The target was the YolD-like protein from Bacillaceae, and the binder was a minibinder of 68 residues. Every structure described here, and every effect on binding, was computed and not measured at the bench.

Target sequence: MIRDRGTKKWTASFMMPEHIRELKKMMNEANKQPRPVLDEMEIEEMERLLQKSLMQGTLLQVTTWKGGFFNKKVCQVVQIDLVAKTIAFQDELQSKFKTPYFNITSVTEMNSY
Starting design of the binder: QSLEEQIEQIIHNFLLFIRYSIRAIIRRGREEGWSPEEVARRIRDVARQKARRYGEQIRNAIEQALNQ

Predicted starting complex, target first:
Amino acid sequence: MIRDRGTKKWTASFMMPEHIRELKKMMNEANKQPRPVLDEMEIEEMERLLQKSLMQGTLLQVTTWKGGFFNKKVCQVVQIDLVAKTIAFQDELQSKFKTPYFNITSVTEMNSY
Amino acid sequence: QSLEEQIEQIIHNFLLFIRYSIRAIIRRGREEGWSPEEVARRIRDVARQKARRYGEQIRNAIEQALNQ
Repeated sequence: MIRDRGTKKWTASFMMPEHIRELKKMMNEANKQPRPVLDEMEIEEMERLLQKSLMQGTLLQVTTWKGGFFNKKVCQVVQIDLVAKTIAFQDELQSKFKTPYFNITSVTEMNSY
Repeated sequence: QSLEEQIEQIIHNFLLFIRYSIRAIIRRGREEGWSPEEVARRIRDVARQKARRYGEQIRNAIEQALNQ
């Protein structure tokens, strides 16, 4: 059924899979957001909370930025690797993940209320 | 911060983590169709793992205070 009839072929060609992929790519690029710029006080507060979580098990909401997108996780710090410049977290389902320092853009302390 | 205050903070963090974990396990169990027994098992495992970790943090805090 590839045989085509003028106008309908043009219309069908417009809706071919490569056009759909290109539209999705354009929409994805349009939704990207820049990495927020953090001042020294924000960085110091994030470092304080990350260290507190490592030492006292404080539960955090951690926001990461990567490739134009934000992600939020509820987690605690398991390890801070000063050589690799990464932080290992464990989330509320006990899954572990590592994140470069650069990707961390916000850290807030979770409350019970 | 006094030793008592440190221990109270660690206990608070432990209970908060358990609360969030229970909520997450129940939510995931509904999505995955887990039996009540599977949900209970996962909650028990989290509680045991975290009780051990936070217990170690309390022991370390006491050890530091006694060495001063």

The first mutant carried F17Q, in the first helix of the binder, and its predicted affinity decreased. F17 had packed against the target's L59, Q76 and E92. The model gave the glutamine no reliable placement, so no contact could be credited to it. A plausible reason is the loss of a large hydrophobic side chain from a site that includes the target's L59. The starting design remained the working design.

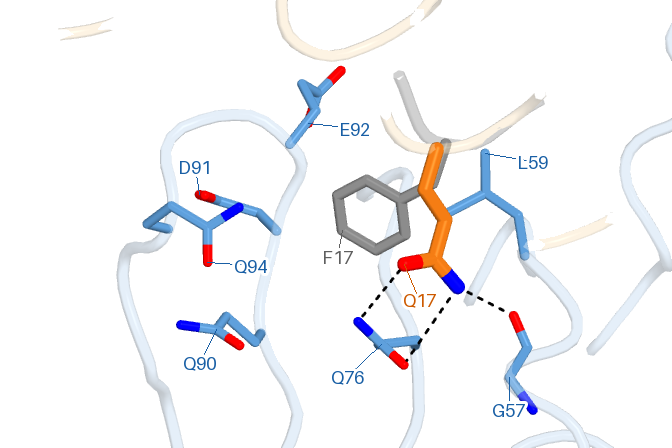
F17Q in close-up, with the old side chain in gray, the new one in orange and the target's residues, among them L59, Q76 and E92, in blue. Only one of the repeated predictions is pictured each time, with dashes for its possible hydrogen bonds; some don't hold up in repeat predictions, and the text doesn't count them.

The second mutant combined three mutations, Q9R in helix 1 with Y54F and Q57R in helix 2, and its predicted affinity was essentially unchanged. Y54 had hydrogen-bonded to Q76 and to the backbone of G57 on the target; F54, which lacks the hydroxyl, kept no steady contact. R57 reached the backbones of the target's L54 and V77 while still packing on Q56, whereas R9 came close to the target's K52, a like charge. Gains and losses may have offset one another, but the mutations were not separated. The working design stayed as it was.

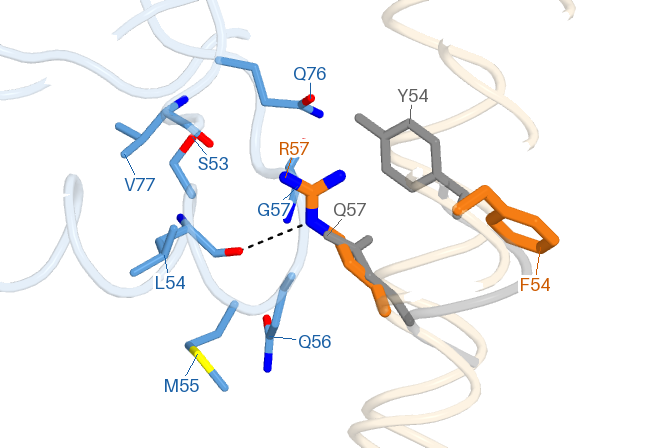
Q57R and Y54F in close-up, with target residues including L54, Q56, G57, Q76 and V77.

K50R, in helix 2, came out far ahead in the prediction. K50 had hydrogen-bonded to the target's Q76 and Q90; R50 kept both partners and added Q94. Arginine can form more hydrogen bonds than lysine, which probably suits a cluster of glutamines. Elsewhere, Y54 lost its contacts with G57, evidently without cancelling the benefit. The mutant became the working design, with R50 in place.

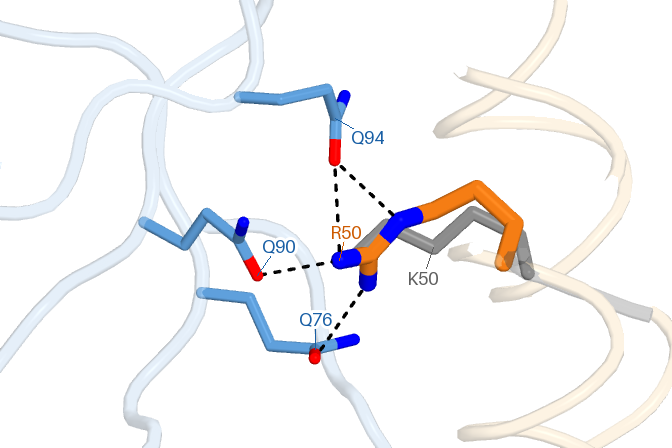
K50R in close-up, with the target's Q76, Q90 and Q94.

Next came Q57F, near the end of the interface on helix 2, and the modelled interaction got stronger. Q57 had only brushed against the target's residues from S53 to G57 and Q76, whereas F57 packed firmly on M55, Q56 and G57. The larger, more hydrophobic ring probably made better use of this surface, M55 in particular. Y54 also regained its contacts with G57, while R50 exchanged its hydrogen bonds to Q76 and Q90 for one to the backbone of D91. F57 was carried forward.

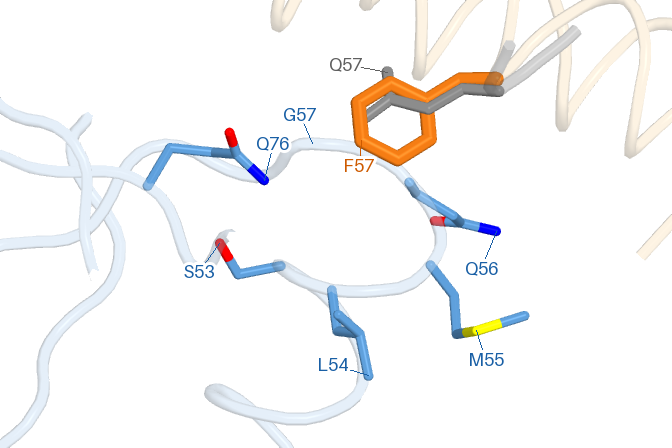
Q57F in close-up, with target residues including M55, Q56 and G57.

Y20R, on helix 1, made almost no difference to the predicted affinity. In the working design Y20 packed on the target's L59 and M110. R20 kept L59, gave up M110, and formed a salt bridge with E92. The new charge pairing may have done no more than repay the lost aromatic packing. The mutation was not kept.

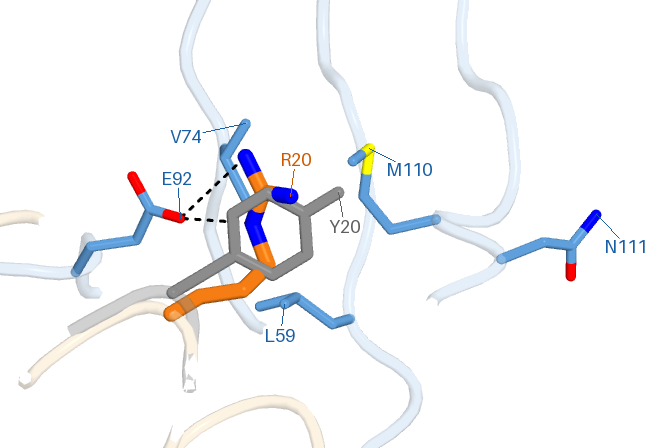
Y20R in close-up, with target residues including L59, E92 and M110.

The same mutation then returned with a neighbor, as R19F plus Y20R, and this pair was predicted to be helpful. R19 had lightly touched the target's S112; F19 packed on Y113. R20 again formed the salt bridge with E92, but now also packed on M110 and hydrogen-bonded to the backbone of S112. Since Y20R alone had been neutral, the gain appears to depend on F19, perhaps through contact between two aromatic residues, although R19F was never tested by itself. Both mutations entered the working design.

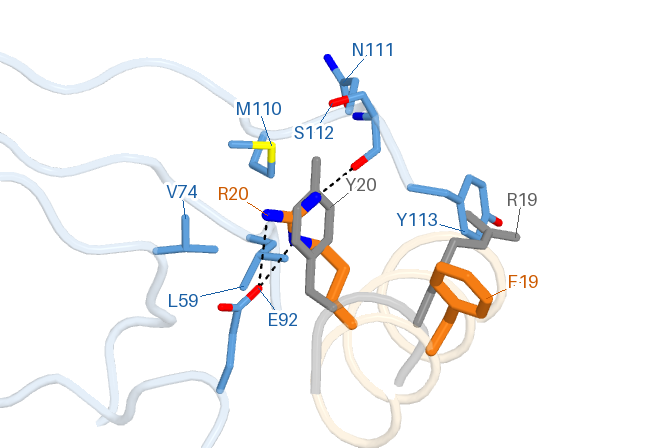
Y20R and R19F in close-up, with target residues including E92, M110, S112 and Y113.

L16F, in the middle of the helix 1 interface, made the modelled interaction much weaker. L16 had packed on the target's L59, N111 and Y113. F16 still touched L59 and N111 and added M110 and S112, so the site itself was not short of contacts. Its neighbors fared less well: F19 lost Y113, and R20 lost M110 and the backbone of S112. The bulkier ring probably crowded this part of the interface. L16 was retained.

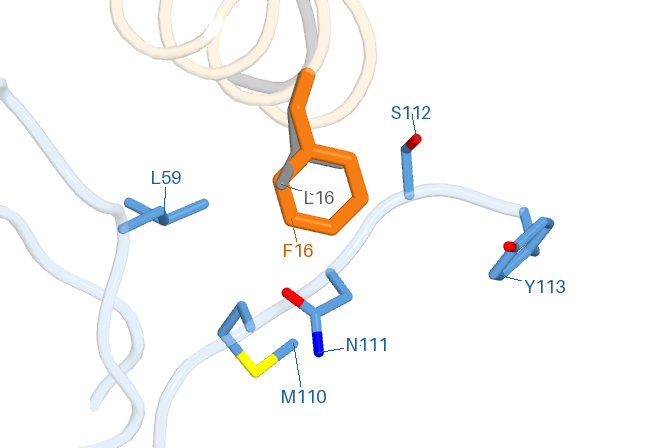
L16F in close-up, with the target's L59, M110, N111, S112 and Y113.

R53G, in helix 2, was predicted to be harmful. R53 had hydrogen-bonded to the target's Q76 and to the backbone of V77. Glycine has no side chain with which to replace either bond, and no steady contact remained. That loss probably explains much of the result, though glycine also tends to loosen a helix. The working design kept R53.

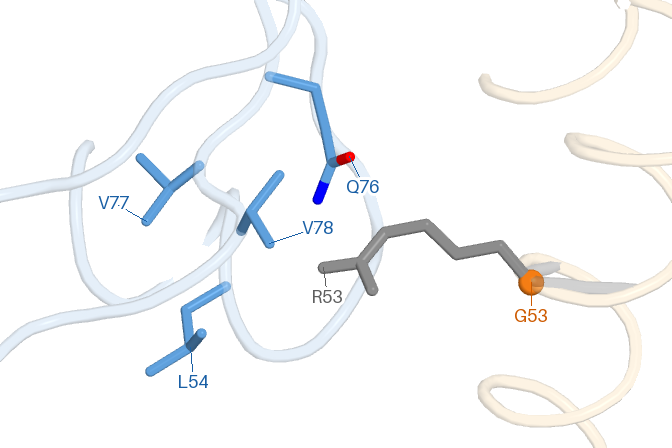
R53G in close-up, with the target's L54, Q76, V77 and V78.

F57Q put back the residue that the starting design had carried, and the mutant came out behind in the prediction. Q57 kept contact with the target's Q56 but lost M55 and G57. R50 recovered its hydrogen bonds to Q76 and Q90, which evidently did not compensate. This agrees with the earlier gain from the opposite change and again points to a benefit from the hydrophobic ring. F57 stayed.

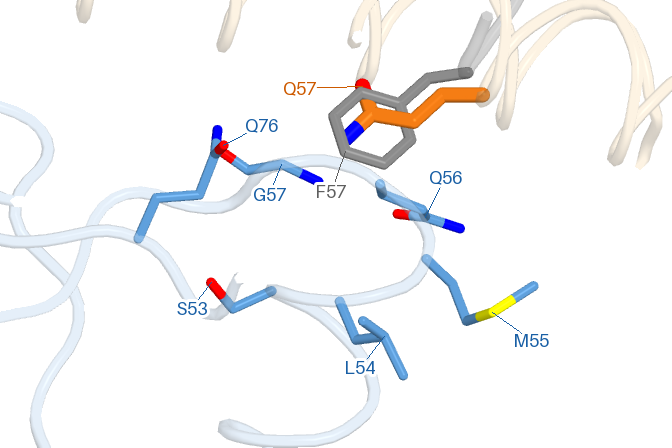
F57Q in close-up, with target residues including M55, Q56 and G57.

I10V and F57T, one mutation on each helix, together produced a large drop in predicted affinity. V10, one carbon shorter than isoleucine, only grazed the target's Q56, on which I10 had packed. T57 held on to Q56 but lost M55 and G57. Both changes removed hydrophobic bulk, which is the likely reason for the decline, but their shares cannot be divided. Neither was adopted.

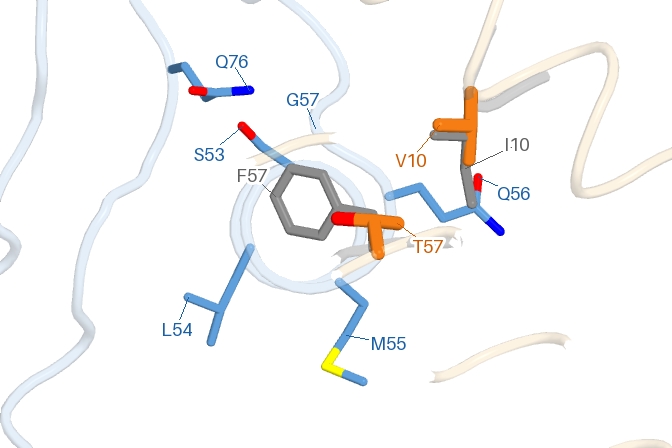
F57T and I10V in close-up, with target residues including M55, Q56 and G57.

L16E and Q49K were tried together, and the modelled interaction again weakened greatly. E16 kept the target's L59 but lost N111 and Y113, while K49 lost the hydrogen bonds that Q49 had made to Q90 and Q94. As with L16F, F19 and R20 also lost contacts nearby. A charged side chain is poorly matched to packing on L59, which may have contributed, but the pair leaves each mutation's share open. The working design did not change.

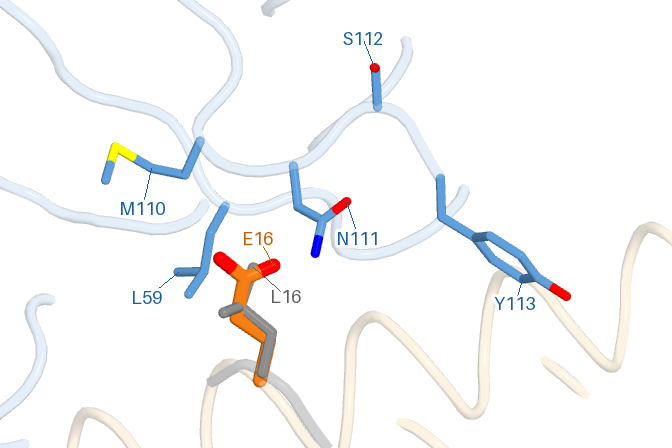
L16E in close-up, with the target's L59, M110, N111, S112 and Y113.

The next mutant joined R20Y and R28H in helix 1 with R42Q in helix 2, and its predicted affinity decreased. Y20 packed on the target's L59, E92, M110 and Y113 and kept the hydrogen bond to the backbone of S112, but it could not keep the salt bridge with E92. H28 still packed on L93, and Q42 lost only a faint contact with Q94. The missing charge pairing is one possible cause, though the three mutations were not tested apart. All three were dropped.

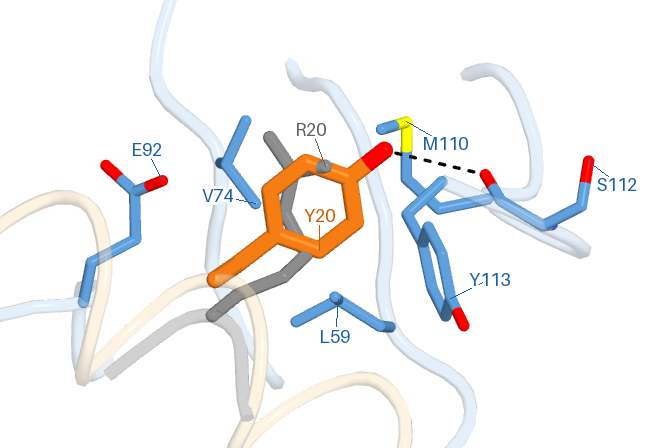
R20Y in close-up, with target residues including L59, E92, M110, S112 and Y113.

With F57R, the modelled interaction became much weaker. R57 gained hydrogen bonds to the target's Q76 and to the backbone of L54, and it still packed on Q56 and G57, but contact with M55 was gone. More hydrogen bonds therefore did not mean a better prediction here. The likeliest reading is that a charged side chain could not replace the hydrophobic ring. F57 remained in the working design.

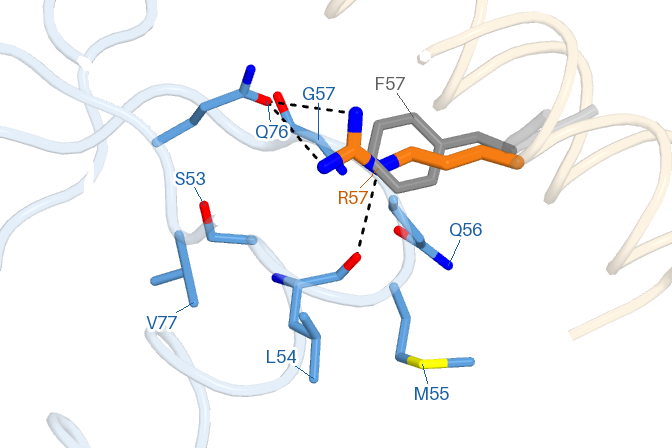
F57R in close-up, with target residues including L54, M55, Q56, G57 and Q76.

F19M in helix 1 and Q49Y in helix 2 were combined, and the result was predicted to be harmful. M19 still packed on the target's Y113. Y49 packed on Q90 and Q94 and kept a hydrogen bond to Q90, but lost the one to Q94. Most contacts at both sites survived, so the contacts do not clearly explain the decline, nor can it be assigned to either mutation. F19 and Q49 were kept.

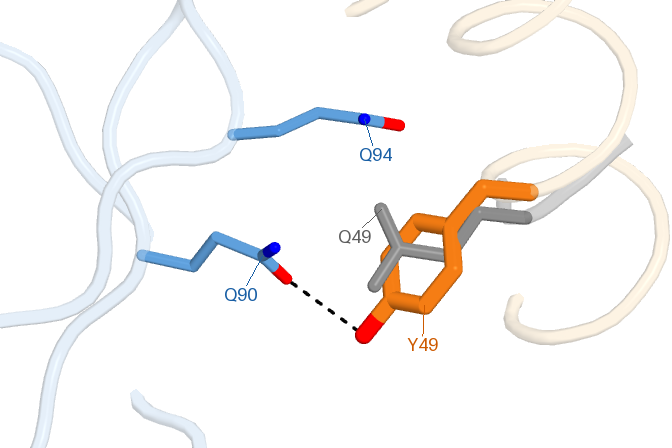
Q49Y in close-up, with the target's Q90 and Q94.

L15M and F17Y, close together on helix 1, left the mutant behind in the prediction. Residue 15 touched the target's Y113 only lightly before and after. F17, which by now packed on L59, Q76, D91 and E92, became a tyrosine that held L59 and Q76 and hydrogen-bonded to the backbone of Q90, but no longer packed on D91 or E92. The added hydroxyl may have disturbed a fit that suited plain phenylalanine, although L15M was changed as well. The working design stood.

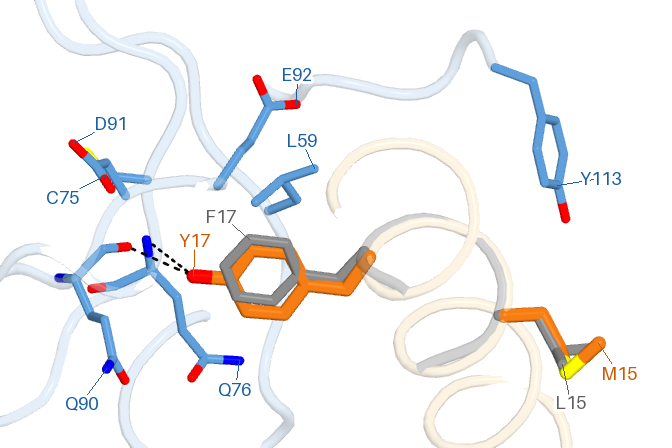
F17Y and L15M in close-up, with target residues including L59, Q76, Q90, D91 and E92.

Q9K and F17M, also both in helix 1, lowered the predicted affinity. K9 came near the target's K52, which has the same charge. M17 kept L59 and Q76 but, like Y17, lost D91 and E92. Methionine is hydrophobic but not aromatic, so the loss of the ring is a possible cause; the crowding of like charges is another. Neither mutation was carried forward.

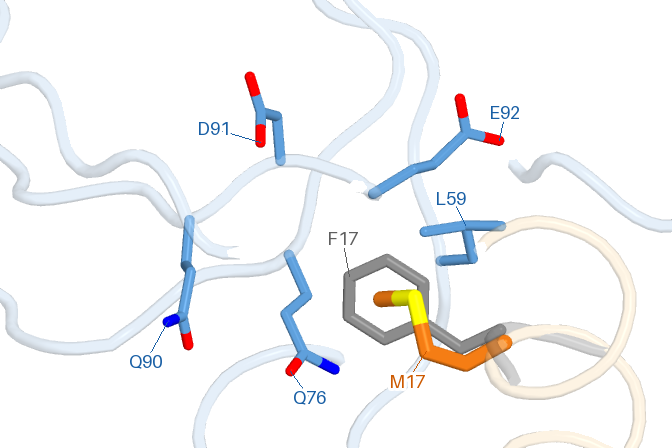
F17M in close-up, with the target's L59, Q76, Q90, D91 and E92.

N13Y, on helix 1, was predicted to be harmless. N13 had hydrogen-bonded to the backbone of the target's Q56 and packed on G57 and T58. Y13 gave up that bond but kept the packing, added L59, and hydrogen-bonded to E109 and N111. The larger side chain perhaps gained about as much as it lost. With no predicted advantage, N13 was kept.

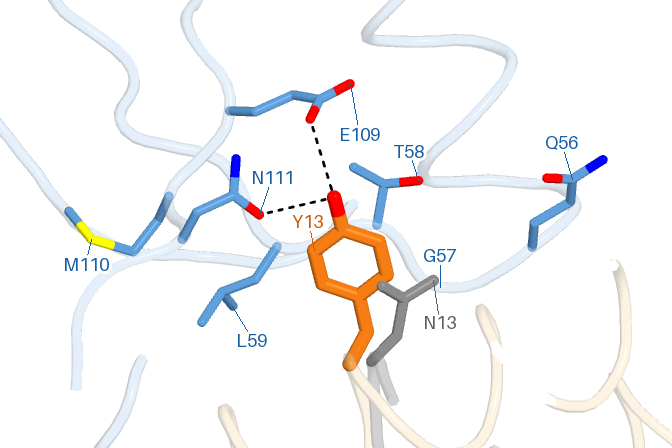
N13Y in close-up, with target residues including Q56, G57, T58, L59, E109 and N111.

I18L in helix 1 was joined by V46A and R50K in helix 2, and the predicted affinity of this mutant increased. Residue 18 made no steady contact with the target in either form. A46 still packed on Q94, although the hydrogen bond from the backbone of V46 to Q94 was lost. K50 bonded to Q94, where R50 had bonded to the backbone of D91. The contacts offer no clear reason for the gain, and no single mutation can be credited. All three entered the working design, which returned position 50 to lysine.

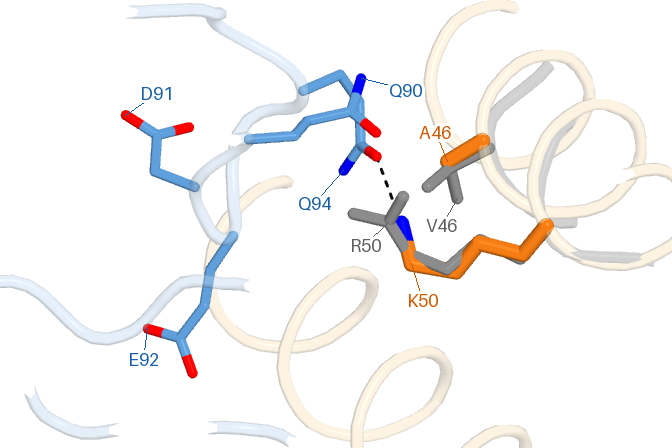
R50K and V46A in close-up, with the target's Q90, D91, E92 and Q94.

The last mutant, R53K, had a predicted affinity about equal to that of the working design. R53 hydrogen-bonded to the target's Q76 and Q90, and K53 kept both bonds. The shared positive charge and length of the two side chains probably account for the similarity. R53 was retained.

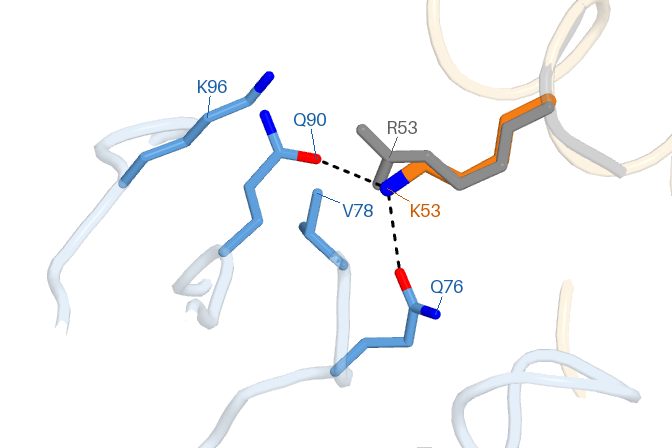
R53K in close-up, with the target's Q76, V78, Q90 and K96.

The best design overall was therefore the mutant that brought in I18L, V46A and R50K. It differed from the starting design at five positions, I18L, R19F, Y20R, V46A and Q57F, and its predicted affinity was far higher.

Final design of the binder: QSLEEQIEQIIHNFLLFLFRSIRAIIRRGREEGWSPEEVARRIRDAARQKARRYGEFIRNAIEQALNQ

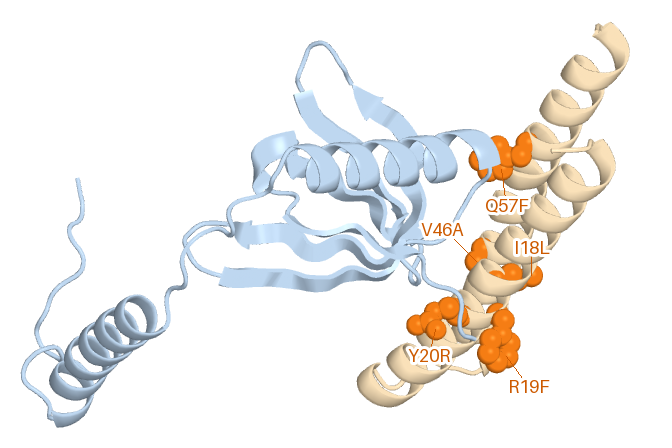
The whole final complex, with the target in pale blue, the binder in pale orange, and the side chains that differ from the start shown as orange spheres.

Taken together, the predictions favored a binder that met this target with a few well-fitted hydrophobic side chains, surrounded by polar and positively charged ones. Position 57 gave the clearest lesson: phenylalanine, packing on M55, Q56 and G57, was preferred to glutamine and arginine, and threonine also fared badly, though alongside I10V. Position 17 favored phenylalanine against L59, Q76 and the D91–E92 stretch; glutamine was worse by itself, and tyrosine and methionine were worse in company. Position 16 called for leucine, since phenylalanine was much worse alone and glutamate much worse beside Q49K.

Around E92 and Y113, the predictions favored F19 together with R20, a pairing in which the arginine alone had brought no gain. Facing the glutamines Q76, Q90 and Q94, a long, positively charged side chain was favored at position 53, where lysine served as well as arginine and glycine did not. Position 50 also carried a positive charge throughout, but the choice there remained unsettled: arginine helped greatly at first, yet lysine returned within a later combination that also improved the prediction. Position 13 tolerated either asparagine or tyrosine.

What the predictions advised against was extra bulk or charge at position 16, loss of the aromatic ring at position 57, and loss of the side chain at position 53. They also warned against counting contacts alone, because F57R gained hydrogen bonds and still fell far behind.